Target, a carrier domain-containing protein from a Bacteroidota bacterium: MDKREIREFVVGLLKEKLLLFDISGDELNDKFDLVKSGLLDSMAFIDLIAETEEKYEIEIDFEKLADSPGFSTMGGLISFIINA

Starting design, an 83-residue minibinder: DEEEEEELEEEEKEDFRQLIRKFAKEAKKKIDELAEQIAEALEEGDEELAEELIRKYKRYKRLYERLRKVLEEAEEKERRRKR

In silico complex, binder last:
């Protein structure tokens, strides 16, 4: 899996919300927190996880998430997708 | 003081437990919504829609179970702290 490809997929899933919040896709850097920023509520974030797991046929390891407080950032999410 | 450091670490884990608990709650809500949609699709005889909804249902159910596992471990550590 390619980090750039995963980022492009995730940005595509967020397209409608980015328009609502007037956020460009380039502002979604690795440190942008999708939940704490208010871009995604908890249901939308869970929907995002479910769709990424389906796309890449993976299961994100939530036990490791407890050790990674930045898991809801773009970089954290992409890292967990790559390492699943 | 080692006991003080352990207490601070548990507070940080408590913040994550609250976030994960919120995620589990939303996943459970989605599961319940999908169960209703599956029943409606089957009643209407829309087998293709029902199969799609069942796949989503299973995905959210597995996600919920994984989130609950993290919470169970955290709650077990909380009981040890309590005495």
């Amino acid at each position: 899996m390619d980090k750039r490809e995963i980022r492009e997929f995730v940005v595509g899933l967020l397209k409608e919300k980015l328009l609502l919040f007037d956020i460009s896709g380039d502002e979604l850097n690795d440190k942008f927190d999708l939940v704490k920023s208010g871009l995604l509520d908890s249901m939308a974030f869970i929907d995002l996880i479910a769709e990424t797991e389906e796309k890449y046929e993976i299961e994100i390891d939530f036990e490791k998430l407890a050790d990674s407080p930045g898991f809801s950032t773009m970089g954290g999410l992409i890292s967990f997708i790559i390492n699943a | 003081d080692e006991e003080e450091e352990e207490e601070l670490e548990e507070e940080e884990k408590e913040d994550f437990r609250q976030l994960i608990r919120k995620f589990a709650k939303e996943a459970k809500k989605k599961i319940d919504e999908l169960a209703e949609q599956i029943a409606e699709a089957l009643e209407e005889g829309d087998e293709e829609l029902a199969e799609e909804l069942i796949r989503k249902y299973k995905r959210y159910k597995r996600l919920y179970e994984r989130l609950r596992k993290v919470l169970e471990e955290a709650e077990e550590k909380e009981r040890r702290r309590k005495r």

The site is largely helical. The target offers nonpolar side chains, including M43, F45, I46, F62 and F71, alongside the acidic D47, E53, E54, E59 and E63. Two binder helices lie against this surface, and all substitutions are in the binder. Both the structures and the binding effects described here are computed and would need experiments to confirm them.

## Step 1: R59H

Binder R59 rests against target A50 and E54, forming a salt bridge with the latter. For binding to the target, R59H is predicted to be beneficial, and it becomes the current lead. Histidine keeps both neighbors and hydrogen-bonds to target E53, while binder R55 takes over the salt bridge. Engaging both glutamates may explain the gain.

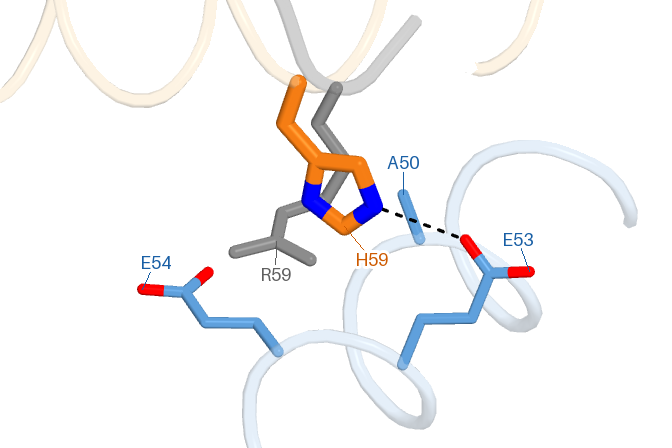
R59H by target A50, E53 and E54, with the old side chain gray, the new one orange and target residues blue. Throughout, dashed lines are the polar contacts of just the one model drawn; some don't hold up in repeat predictions, and the text doesn't count them.

## Step 2: R55H

Binder R55 now pairs with target E54. R55H likely leaves predicted complex formation unaffected, and the lead stands. Histidine hydrogen-bonds to the same glutamate, which apparently serves about as well.

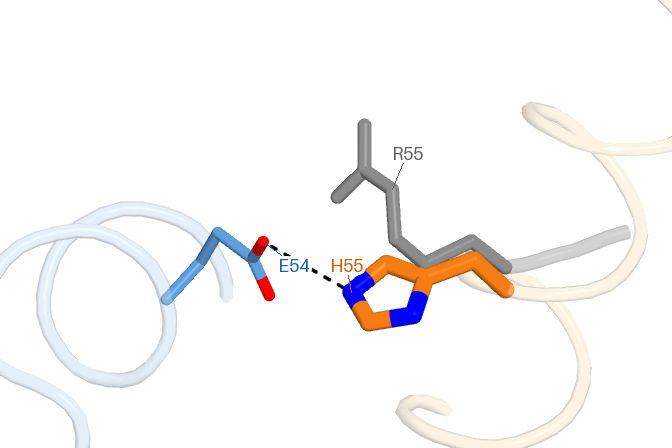
R55H beside target E54.

## Step 3: E26K + K56L + R66Y

Binder E26 lies against target S42 and M43, and binder K56 grazes target E51. Binder R66 forms salt bridges with target E53 and E59 and hydrogen-bonds to the I60 backbone. The variant is predicted to bind far worse and is dropped. It cannot be placed reliably on the target. Losing the arginine's polar network is a plausible cause, though the three changes are not separated.

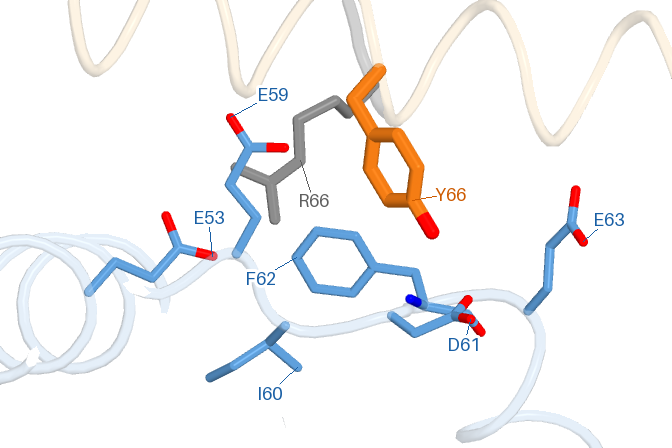
R66Y, overlaid on the earlier design's pose, near target E53, E59 and I60.

## Step 4: K56L + E73R

Binder K56 only brushes target E51, while binder E73 sits near the like-charged target E63. For binding, the pair is computed to be harmful and is not kept. L56 finds no lasting partner, and R73 forms a salt bridge with target E63. That attractive-looking contact does not explain the decline.

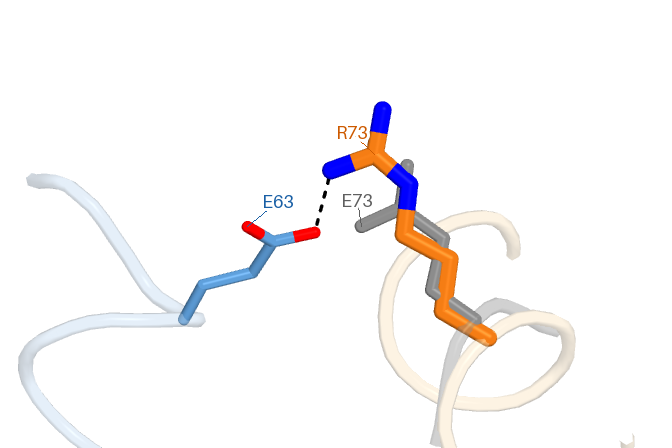
E73R beside target E63.

## Step 5: K30H + R55K + E73K

Binder K30 touches target M43, R55 pairs with target E54, and E73 faces target E63. The combination likely disfavors complex formation in the model, so the lead stays. H30 adds a hydrogen bond to target D47, K55 keeps its salt bridge, and K73 gains one with target E63. Binder R66 loses its bridge to target E59, which may offset these additions.

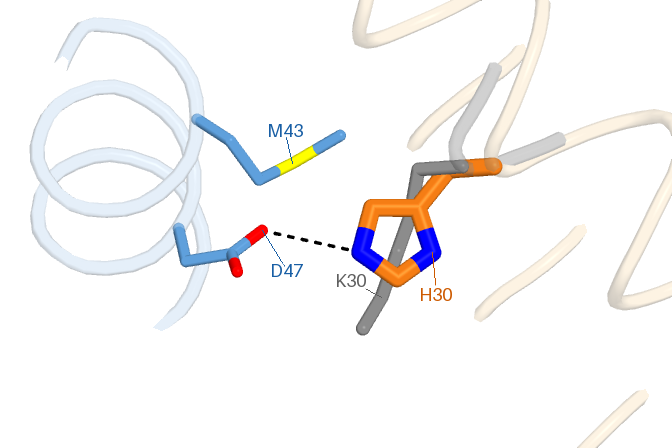
K30H near target M43 and D47.

## Step 6: F16M + Y60F + R66K

Binder F16 contacts target L65, A66 and F71. Binder Y60 covers target I46 and A50 and hydrogen-bonds to D47, while binder R66 holds target E53, E59 and the I60 backbone. The variant is expected to bind worse and is set aside. M16 shifts toward target P69, F60 cannot make the hydrogen bond, and K66 keeps only target E53 as a polar partner. The thinner polar network may be responsible.

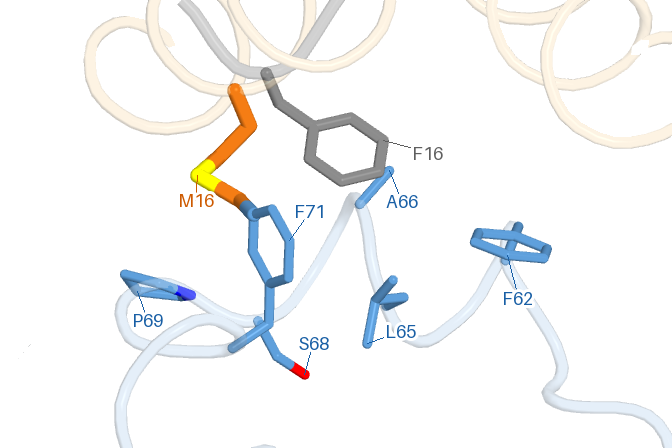
F16M near target L65, A66, P69 and F71.

## Step 7: F23M + L63A

Binder F23 nestles among target S42, F45, I46 and F71, and binder L63 touches target F62. The predicted effect on binding is severely harmful, and the pair is discarded. No dependable bound arrangement emerges. Trimming two central side chains together may leave the nonpolar patch poorly filled.

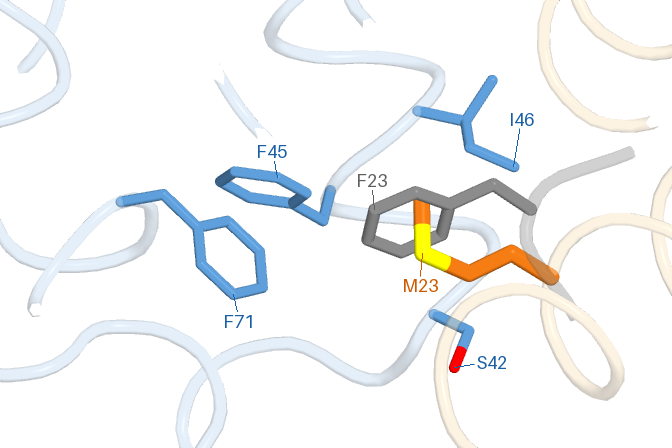
F23M among target S42, F45, I46 and F71.

## Step 8: E12R + E26A + K30R

Binder E12 has no stable partner, E26 lies against target S42 and M43, and K30 touches target M43. The set is predicted to favor complex formation and becomes the current lead. R12 stays unengaged, A26 keeps both contacts, and R30 adds a salt bridge with target D47. That bridge could help, as could shedding two negative charges opposite an acidic target, but no substitution is isolated.

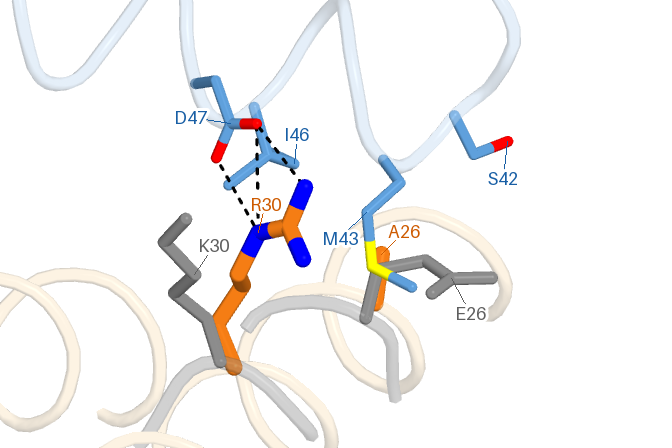
E26A and K30R near target S42, M43 and D47.

## Step 9: L63W

Binder L63 leans on target F62. The L63W variant is predicted to bind far worse and is dropped. Tryptophan reaches target I46, I49 and F62 and hydrogen-bonds to E53, but binder H59 loses its packing against target E53 and E54. The large ring probably crowds its neighbor.

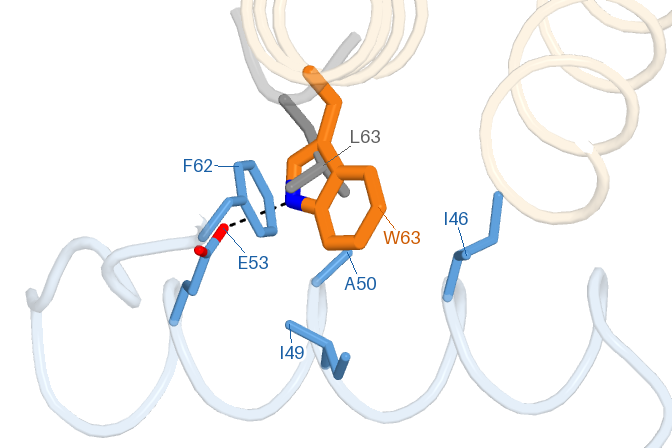
L63W among target I46, I49, E53 and F62.

## Step 10: K25E

Binder K25 makes no persistent contact with the target. For predicted binding, K25E is inconsequential, and the lead stands. Glutamate is equally unengaged, which probably explains why the charge reversal is tolerated.

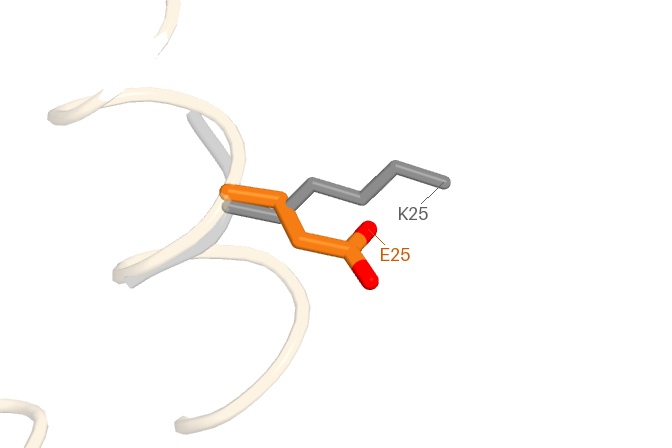
K25E, with no target residue close enough to draw.

## Step 11: F23W + K29I + E65R

Binder F23 sits among target S42, F45, I46 and F71, binder K29 touches target M43, and binder E65 has no regular partner. The set likely leaves computed complex formation unaffected and is not kept. W23 extends to target F62 and L65, I29 still meets target M43, and R65 stays free. Binder R62 and R66 both lose salt bridges to target E59, perhaps canceling the extra packing.

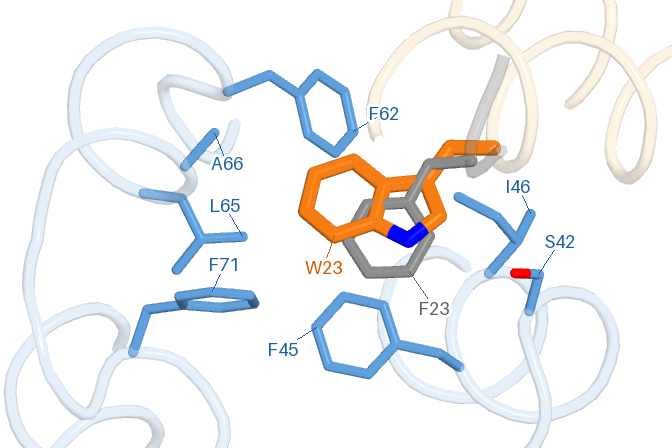
F23W near target F45, I46, F62, L65 and F71.

## Step 12: K22Q

Binder K22 skims target S42. The K22Q variant binds about equally in the prediction, so the lead stays. Glutamine hydrogen-bonds to that serine, but such a bond may be worth little where water competes for it.

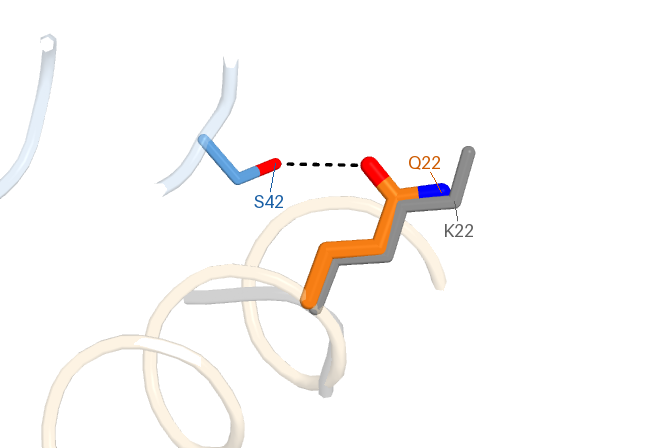
K22Q beside target S42.

## Step 13: A74F

Binder A74 has no lasting target contact. For binding, A74F is computed to be inconsequential and is not adopted. The ring only grazes target A66, presumably burying too little surface to matter.

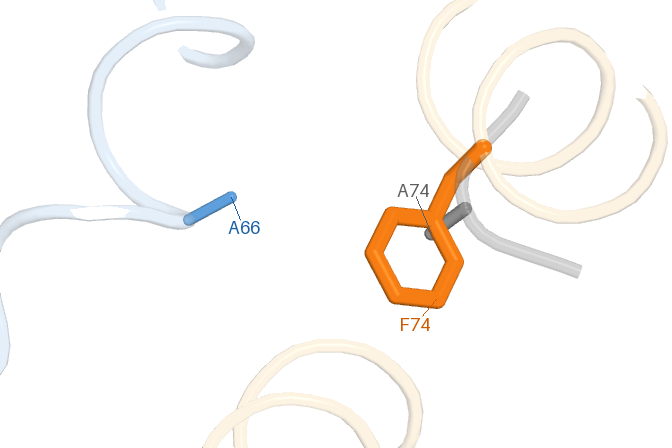
A74F near target A66.

## Step 14: I20V + F23Y + Y60M

Binder I20 is unengaged, and F23 contacts target S42, F45, I46 and F71. Binder Y60 meets target I46, A50 and D47. Predicted complex formation is about unchanged, and the lead stands. V20 remains unengaged, Y23 loses target F71, and M60 keeps only target I46. A new salt bridge between binder K56 and target E51 may compensate, though binder R62 loses its bridge to target E59.

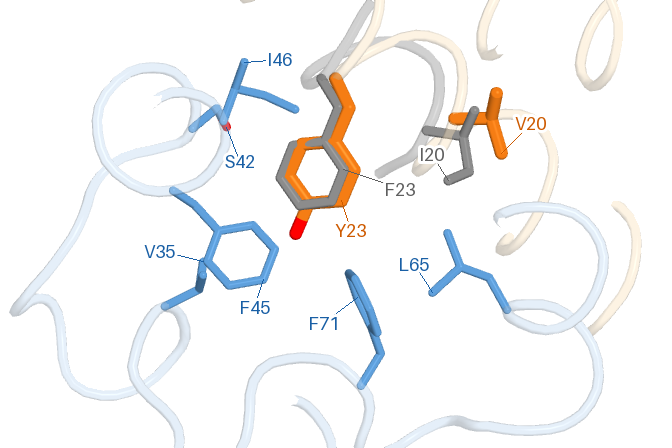
F23Y and I20V, with target S42, F45, I46 and F71.

## Step 15: K22E + E73D

Binder K22 brushes target S42, and binder E73 lies near target E63. The variant is expected to bind about equally and is not carried forward. E22 still only skims the serine and D73 still faces a like charge, so little changes at the interface.

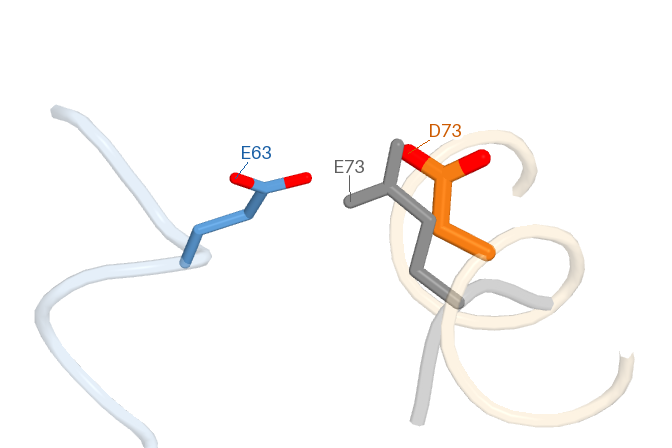
E73D beside target E63.

## Step 16: F16W + Y60E

Binder F16 rests on target L65 and A66, while binder Y60 covers target I46 and A50 and hydrogen-bonds to D47. For binding, the pair is predicted to be harmful and is dropped. W16 adds target F71, but E60 gives up the tyrosine's packing and puts a negative charge by target D47. That repulsion is a plausible cause, though it is not tested alone.

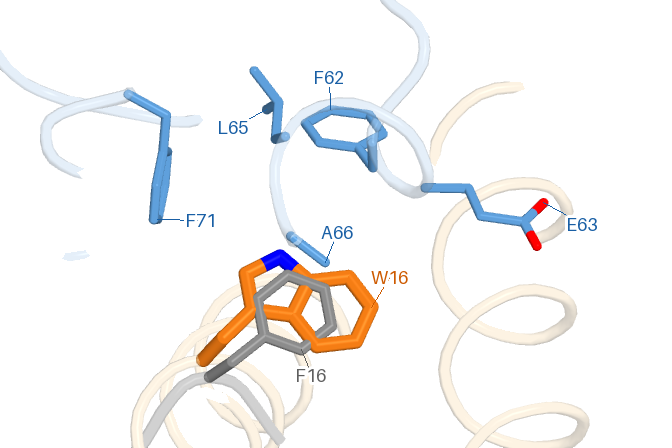
F16W near target L65, A66 and F71.

## Step 17: F23W + L63N

Binder F23 contacts target S42, F45, I46 and F71, and binder L63 touches target F62. The pair likely favors complex formation in the model and becomes the current lead. W23 leaves target S42 and adds F62, L65 and A66. N63 keeps target F62 and hydrogen-bonds to E53, while binder L19 and I20 settle against target A66. F23W brings no net gain with its step 11 partners, so the compact asparagine may complement the larger ring, although neither is tested alone.

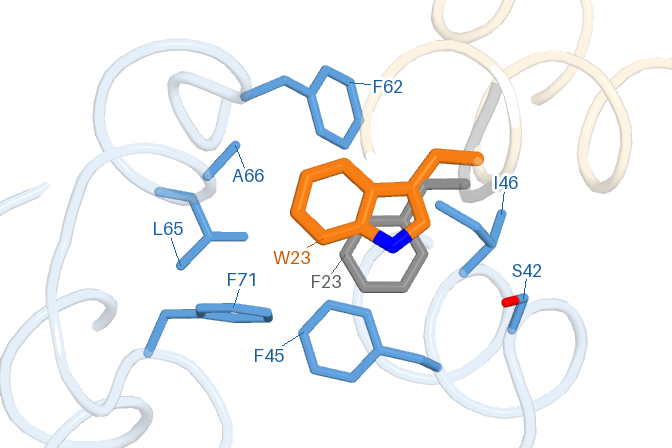
F23W among target F45, I46, F62, L65, A66 and F71.

## Step 18: I20V + A74F

Binder I20 now rests on target A66, while binder A74 remains unengaged. The variant is predicted to bind about equally, and the lead stands. V20 only just reaches target A66 and F74 finds no stable partner, suggesting that both positions are peripheral.

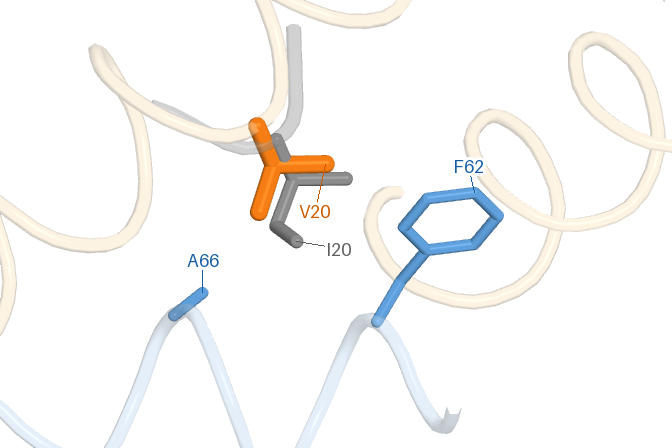
I20V near target F62 and A66.

## Final design and target preferences

The best design comes from step 17 and carries E12R + F23W + E26A + K30R + R59H + L63N. It is predicted to bind far better than the start, with a confidently modelled interface.

Final sequence: DEEEEEELEEERKEDFRQLIRKWAKAAKKRIDELAEQIAEALEEGDEELAEELIRKYKHYKRNYERLRKVLEEAEEKERRRKR

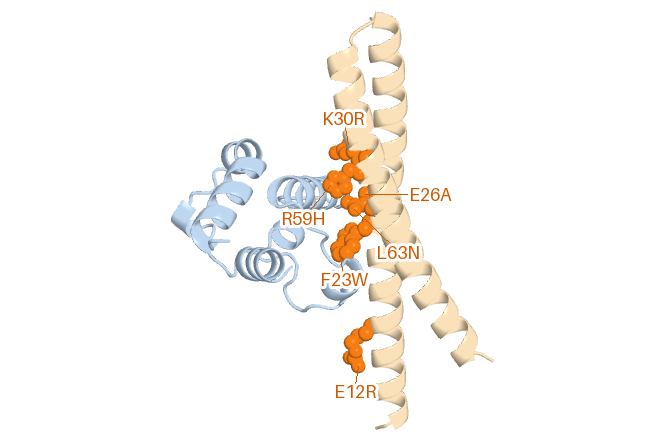
The final complex, with the target pale blue, the binder pale orange and side chains that differ from the start as orange spheres.

The predictions favor an aromatic side chain at binder position 23, filling the patch around target F45, I46, F62 and F71. The best pairing is tryptophan there with a compact, polar asparagine at 63. Binder F16, L19, A26 and L67 extend the nonpolar contact.

Along the acidic part of the site, the predictions favor hydrogen-bond donors and well-placed positive charges. Binder R30 and Y60 meet target D47, and binder H59, N63 and R66 converge on target E53. Histidine at 59 is the only gain traced to one substitution, and both variants that replace R66 fare worse.

The clearest thing to avoid is tryptophan at binder position 63. Shrinking 23 and 63 together and placing an acid at 60 also look unfavorable, as does a positive charge at 73, although that is seen only in combinations. The changes tried at 22, 25 and 74 make little predicted difference, and added contacts alone are a poor guide to improvement.